# Mutating a minibinder against a Thermoleophilia ester cyclase

The binder covered a surface of the ester cyclase made of a leucine-rich helical patch, a loop bearing glutamates and a tryptophan, a second, largely hydrophobic loop, and the proline-rich tail. All structures were modeled, so every effect on binding is a prediction rather than a measurement.

Target sequence: MTPDQMRAFARERVEALFNRGELDRIPEFVTDDFVNHEAWEGEDPGVEGFRIRMRRLHDAFSGLHMDVHEMIAEGDLVAYRAELSGVHSGELLGIPPTGRPFHAQQMHMLRVRDGRASEHWATRDDLGMLLQLGVVSPPGTE

Starting binder, 80 residues: MSLLNAVLYIMLAPNGKYKKIVKKLMKQYGVKTPDELVDKLYEEMKKEIKTAEPITKGILSILVLQFKNELPRLKYLASQ

Predicted complex (target, then binder):
Amino acid sequence: MTPDQMRAFARERVEALFNRGELDRIPEFVTDDFVNHEAWEGEDPGVEGFRIRMRRLHDAFSGLHMDVHEMIAEGDLVAYRAELSGVHSGELLGIPPTGRPFHAQQMHMLRVRDGRASEHWATRDDLGMLLQLGVVSPPGTE
Amino acid sequence: MSLLNAVLYIMLAPNGKYKKIVKKLMKQYGVKTPDELVDKLYEEMKKEIKTAEPITKGILSILVLQFKNELPRLKYLASQ
């Protein structure tokens, strides 16, 4: 893949899976031996865990949307800055819906092999998300 | 102090009271250094996830990954 093809692949992966919820297309975007290095505790880091994660996100958040910003590709790696957003309208890992919106900046990196992602890394502000949802509150400042 | 509140204090590192809270938590968890406190809290999160009620389990399951990825920073801040 050229760098342009790598960037186009990463963008379509986001559009199809996060923004359009086309989760039956997951085999087009991840290899059979895919590893998510950023799986939550208890999630399988492979393809099955990714499928469950994506379903969970769409079930928990109405209007789930990832807005992709800067994107770079070099060698077999593509990395991008993105903003994930949605409204907490369904259950998230046992947490009942709060009805509140969130907006979170994230950094993501994919290793690409045979036109599909073989690995995923991310930096996510999950604490910031939980604070915005009101699921946790800052401790007292006394 | 509950485990969840201890974790939130350590991750947010609020000004003004952080050193005091770290010392209090060191006594509560029976550890002698801030580095040991951070490591202890990480292990306690993993244990609590197995037995916690559903809401707490969900919250900790989400937070434990970020806590793990931030261990070096959390230890640095707790030692200041």

Binder helix 4 supplied most of the contacts, while helix 1 lay against the target's L127 and tail. Mutations always refer to the binder. Each variant was built on and compared with the baseline, the best design up to that point.

## Helices 1 and 4 at the target surface

Predicted binding strength for the L8T/Y9H/L65R variant was lower than for the starting baseline. In helix 4, R65 kept leucine's contact with target E38 and added hydrogen bonds to the backbone of target H37 and A39. In helix 1, T8 lost target P139 and H9 lost a backbone hydrogen bond to target G140, which may have outweighed those gains.

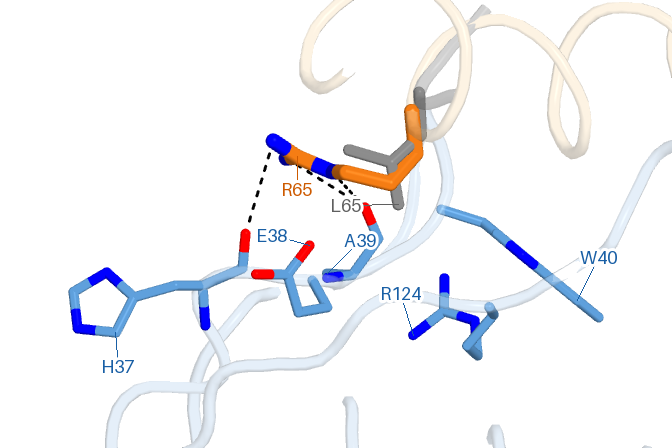
L65R near target H37, E38 and A39, with the old side chain gray, the new one orange and target residues blue. Dashes in these pictures mark polar contacts in a single prediction; the discussion ignores those that don't recur across predictions.

For P54N/I62V/L63H, the computed verdict was strongly unfavorable, and the complex could not be modeled reliably. In the baseline, binder I62 nestled among target W40, L92, L93, D126 and L130, with binder L63 against target L127 and L130. Shrinking one and making the other polar plausibly undermined this hydrophobic center.

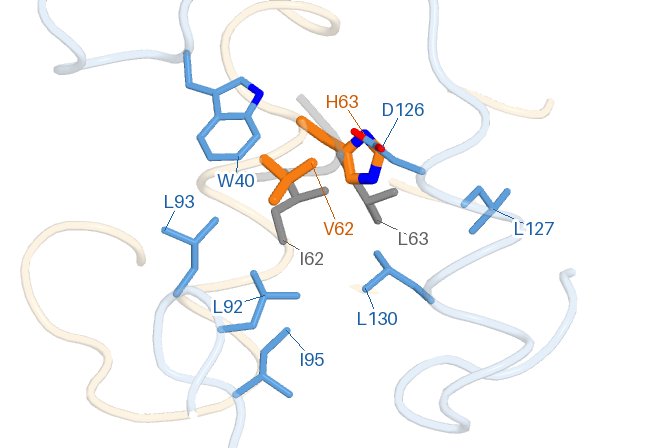
I62V and L63H with target W40, L92, L93, L127 and L130.

L4M/P54Q/L63A produced looser predicted binding than the baseline. Binder M4 grazed target V136, and Q54 gained a hydrogen bond to target E91. Alanine at 63, however, no longer reached target L127 or L130, suggesting that additions at the rim could not replace central packing.

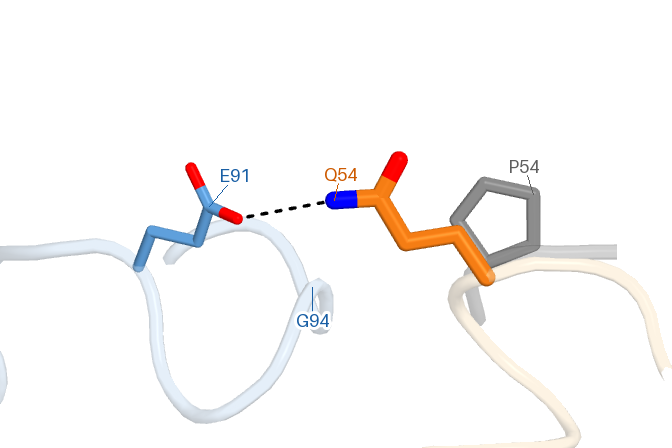
P54Q beside target E91 and G94.

L12Y/K17L/L63Y greatly weakened predicted binding and left the binder's placement uncertain. Binder K17 had been off the interface, but L12 and L63 had both rested against target L127. Bulky tyrosines may not have fitted around it.

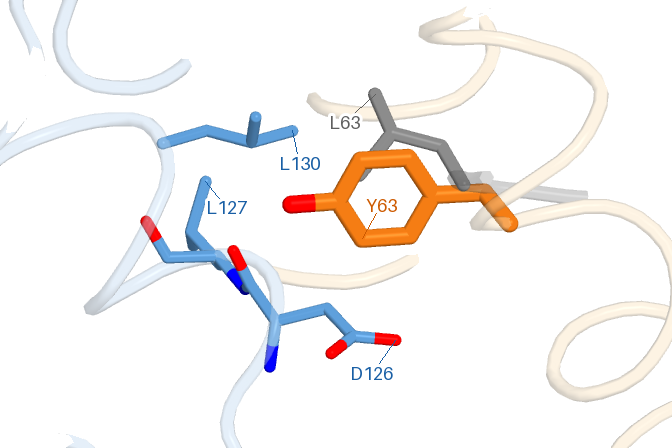
L63Y with target D126, L127 and L130.

## Helix 4 and the loops on either side

The binder with N5D/L65N/K68R was expected to bind more avidly than the baseline. Where leucine had only leaned against target E38, N65 hydrogen-bonded to both E38 and R124. Binder R68, replacing a lysine with no lasting contact, formed a salt bridge with target E38 and a hydrogen bond to the H37 backbone. Binder D5 settled against target P139, and N69 reached the target A122 backbone, although Q66 lost its bond to target D125. Polar partners seemed to suit this charged edge, though no mutation was isolated. This variant became the baseline.

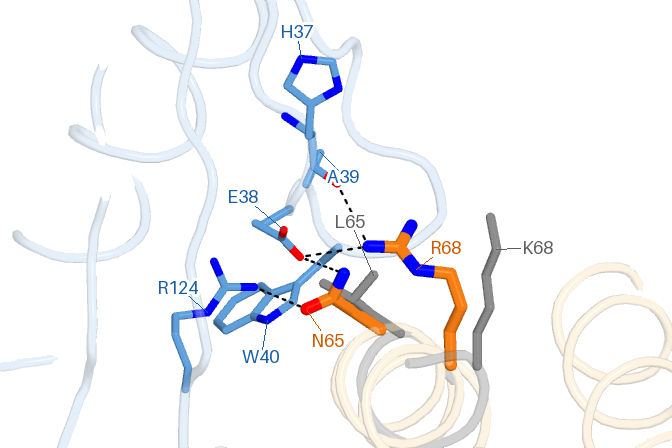
L65N and K68R near target H37, E38 and R124.

Predicted binding strength for N15D/I55T/S79N was about level with the new baseline, which was kept. Binder positions 15 and 79 stayed off the interface. At 55, in helix 4, threonine traded isoleucine's contact with target P96 for a hydrogen bond to the G94 backbone, apparently an even exchange.

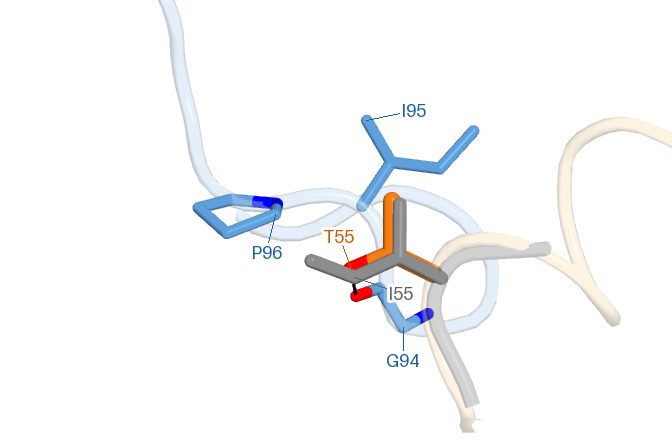
I55T beside target G94, I95 and P96.

For S61G/L63V/N65H, the modeled verdict was unfavorable. Binder G61 lost the main-chain hydrogen bond to target E41, and the shorter V63 only brushed target L127 and L130. Binder H65 still bonded to target E38 and reached A39 and W40, but the link to R124 and binder R68's salt bridge were gone.

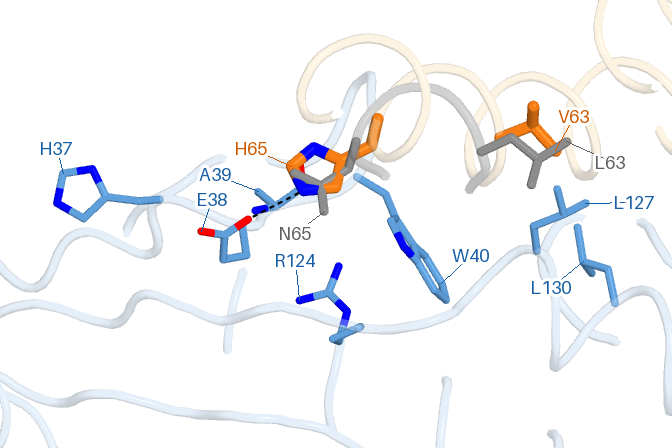
N65H and L63V with target E38, A39, W40, L127 and L130.

I55L/N65H/Q66L produced much looser predicted binding. Binder L55 shifted from target P96 to I95, and H65 again missed target R124. Binder Q66 had hydrogen-bonded to the backbone of target D126 and L127, whereas leucine could only lie against them, probably leaving polar groups unsatisfied. Binder I62 and L63 also lost some packing.

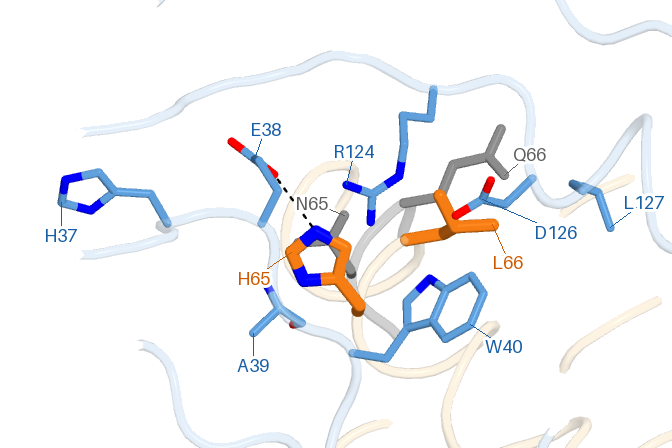
N65H and Q66L with target E38, R124, D126 and L127.

Y9I/K17R/N65L weakened predicted binding to the target. Binder I9 kept target P139 but lost T141, and R17 made no lasting contact. Restoring leucine at 65 removed the hydrogen bonds to target E38 and R124, while binder R68 let go of target H37. This was consistent with asparagine contributing to the earlier gain.

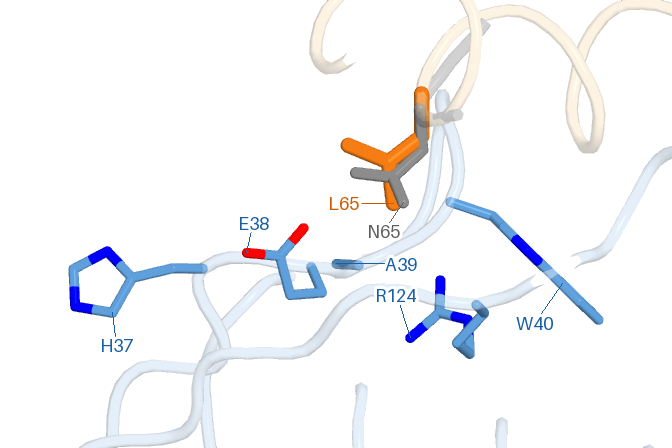
N65L near target H37, E38 and R124.

The binder with G58F/I62T/N65V was expected to bind far less avidly, and no trustworthy binding mode emerged. Binder G58 had sat close to target L93 and I95, perhaps leaving no room for a ring. Threonine also offered less hydrophobic surface than I62, and valine could not make N65's hydrogen bonds.

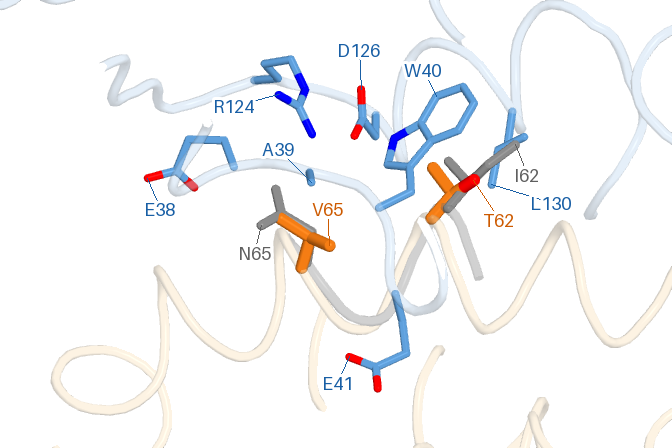
I62T and N65V with target E38, W40, R124, D126 and L130.

Predicted binding strength for K24Y/I62T/N65W was far below the baseline. Binder Y24 stayed clear of the target. Binder T62 retained target D126 and L130 but lost W40, L92 and L93. The large W65 spread over target W40, E43, R53 and R124, yet binder R68's salt bridge and N69's hydrogen bonds disappeared. Broader coverage did not appear to compensate.

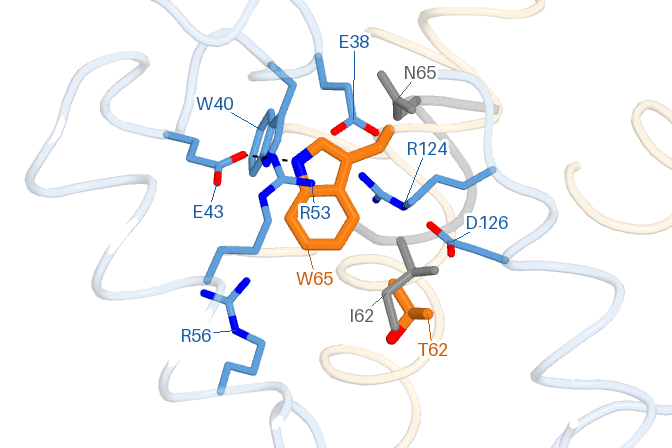
N65W and I62T with target W40, E43, R53, R124 and D126.

## The target's tail and the polar face of helix 4

For D5F/L8F/Q66F, the computed verdict was strongly unfavorable. In helix 1, F5 lost target P139, and F8 exchanged P139 for L127 while keeping V136. Binder F66 touched target L127 but, like leucine, could not supply glutamine's hydrogen bonds to the backbone, a likely cost.

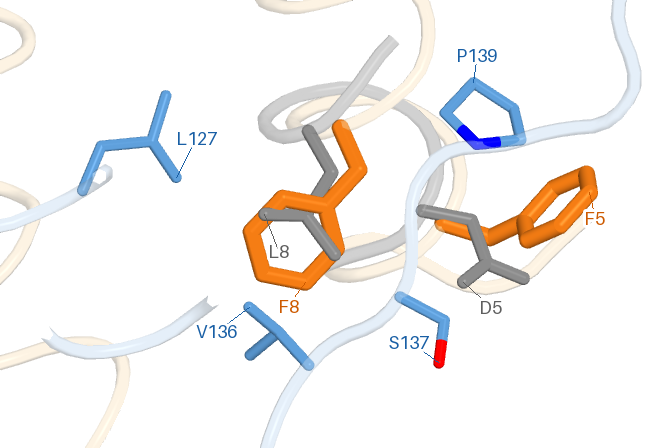
L8F and D5F near target L127, V136 and P139.

Y9M/Q66A/N69L produced much looser predicted binding. Binder M9 held target P139 but not T141. Binder A66 fell out of contact, and L69 lost the hydrogen bonds to target E38 and A122. Binder N65 and R68 lost bonds as well, suggesting that these polar residues supported one another.

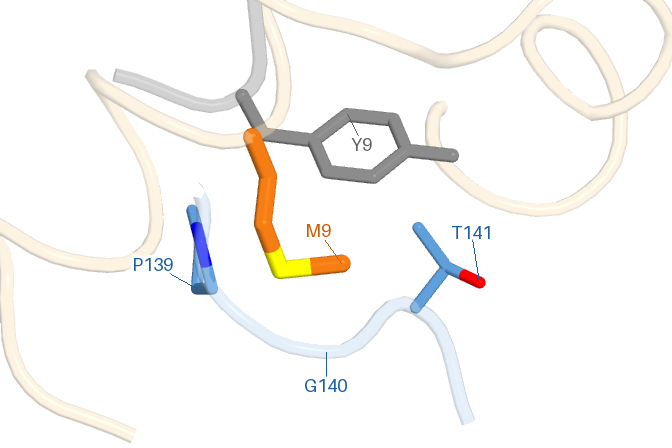
Y9M beside target P139, G140 and T141.

K24H/S61N/N69Y weakened predicted binding. Position 24 remained off the interface, and binder N61 still bonded to the target E41 backbone. Binder Y69 kept a hydrogen bond to target E38 and touched T123, but lost A122. The larger side chains may have displaced their neighbors, since binder I62 lost target W40 and N65 moved its E38 bond to the backbone.

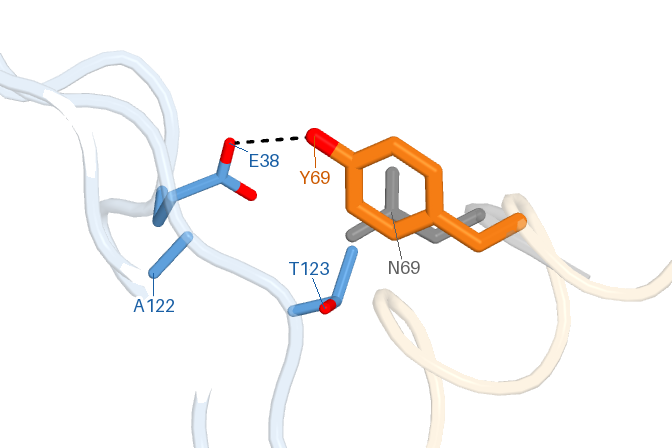
N69Y with target E38, A122 and T123.

The binder with Y9E/I21Y/S61Y was expected to bind less avidly than the baseline. Binder positions 9 and 21 both lost touch with target T141. Binder Y61 reached target W40, E43 and L93 but gave up the main-chain bond to E41, and binder N69 lost target A122. As before, a larger residue at 61 came with rearranged bonding at N65.

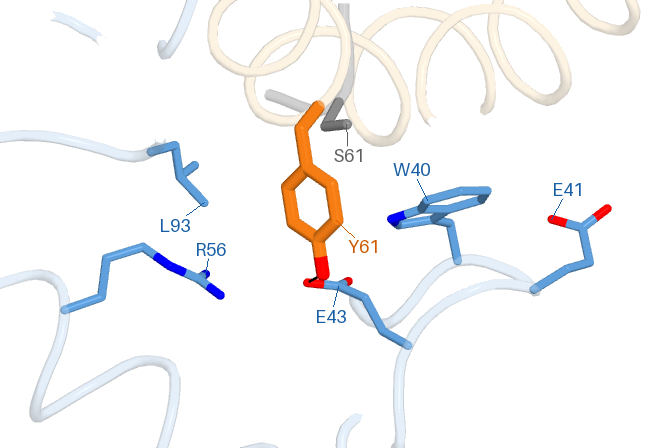
S61Y near target W40, E41, E43 and L93.

## Helix 4 and the binder's outer surface

Predicted binding strength for K19S/Y29F/N65V was lower than for the baseline. Binder positions 19 and 29, in helix 2, had no lasting target contact before or after. Binder V65 rested against target E38 and W40 without asparagine's hydrogen bonds to E38 and R124. That loss was the simplest explanation, though effects on the binder's fold could not be excluded.

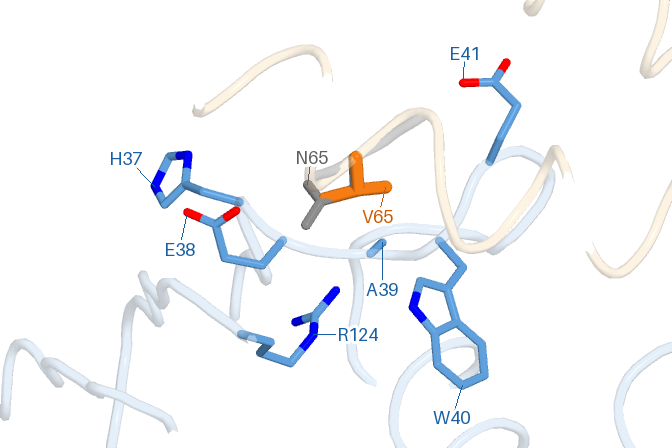
N65V with target E38, W40 and R124.

For I62Y/N65Y/Q66K, the modeled verdict was strongly unfavorable. Binder Y62 gained a bond to the target L127 backbone but lost L92 and L93. Binder Y65 bonded to target E38 without R124, and K66 gave up the backbone bonds, merely skimming the like-charged target R124. Binder M11, I59 and L63 also lost hydrophobic contacts, as if the rings had unseated the binder.

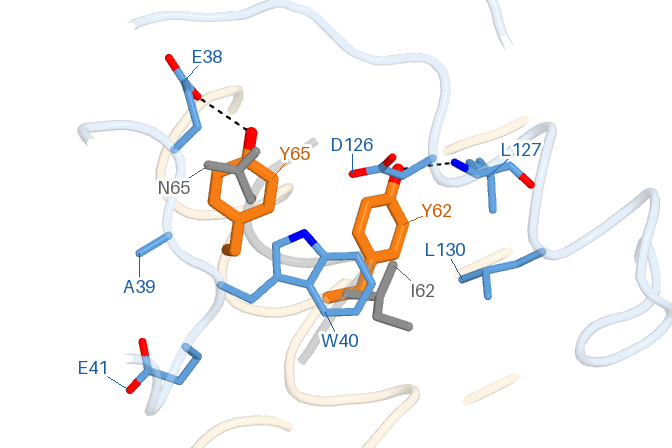
I62Y and N65Y with target E38, W40, D126, L127 and L130.

K47E/I55T/L77E produced tighter predicted binding and became the baseline. Binder T55 again exchanged target P96 for a hydrogen bond to the G94 backbone, this time also touching I95. Neither position 47, in helix 3, nor 77, in helix 4, held a target contact before or after. Because I55T had appeared in a neutral variant, the contacts did not clearly explain the gain. The glutamates may have acted through overall charge or helix stability.

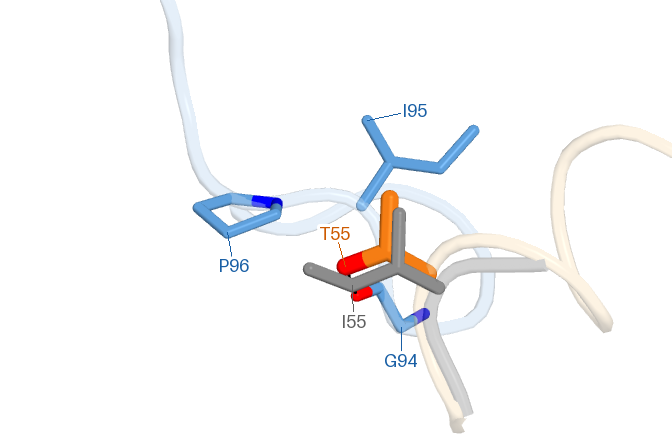
I55T with target G94, I95 and P96.

## The whole interface

The best design carried N5D/K47E/I55T/L65N/K68R/L77E. It was predicted to bind far better than the start, with a confidently modeled interface.

Final binder: MSLLDAVLYIMLAPNGKYKKIVKKLMKQYGVKTPDELVDKLYEEMKEEIKTAEPTTKGILSILVNQFRNELPRLKYEASQ

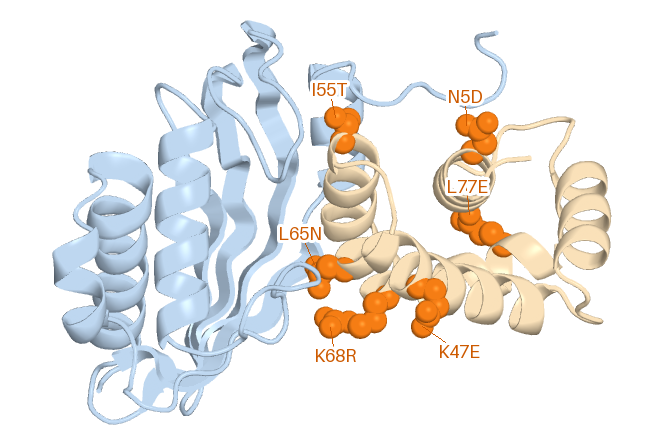
The final complex, with the target pale blue, the binder pale orange and side chains that differ from the start as orange spheres.

Mutations always came in groups, so preferences at single positions remained inferences. The predictions favored a close-fitting aliphatic center, with binder I62 among target W40, L92, L93 and L130, and binder L63 against target L127 and L130. Binder I59 and the helix 1 residues L8, Y9, M11 and L12 extended that packing to the target's tail.

Beside this center, the predictions favored precisely placed polar groups: binder Q66 for the backbone of target D126 and L127, N65 between target E38 and R124, R68 for the charge of target E38, and N69 for target E38 and A122. Serine at binder position 61 suited the main-chain bond to target E41, and position 55 accepted isoleucine or threonine. The changes to avoid were smaller, polar or aromatic residues at binder positions 62 and 63, loss of the glutamine at 66, and hydrophobic or bulky replacements at 61, 65 and 69, even when they added contacts.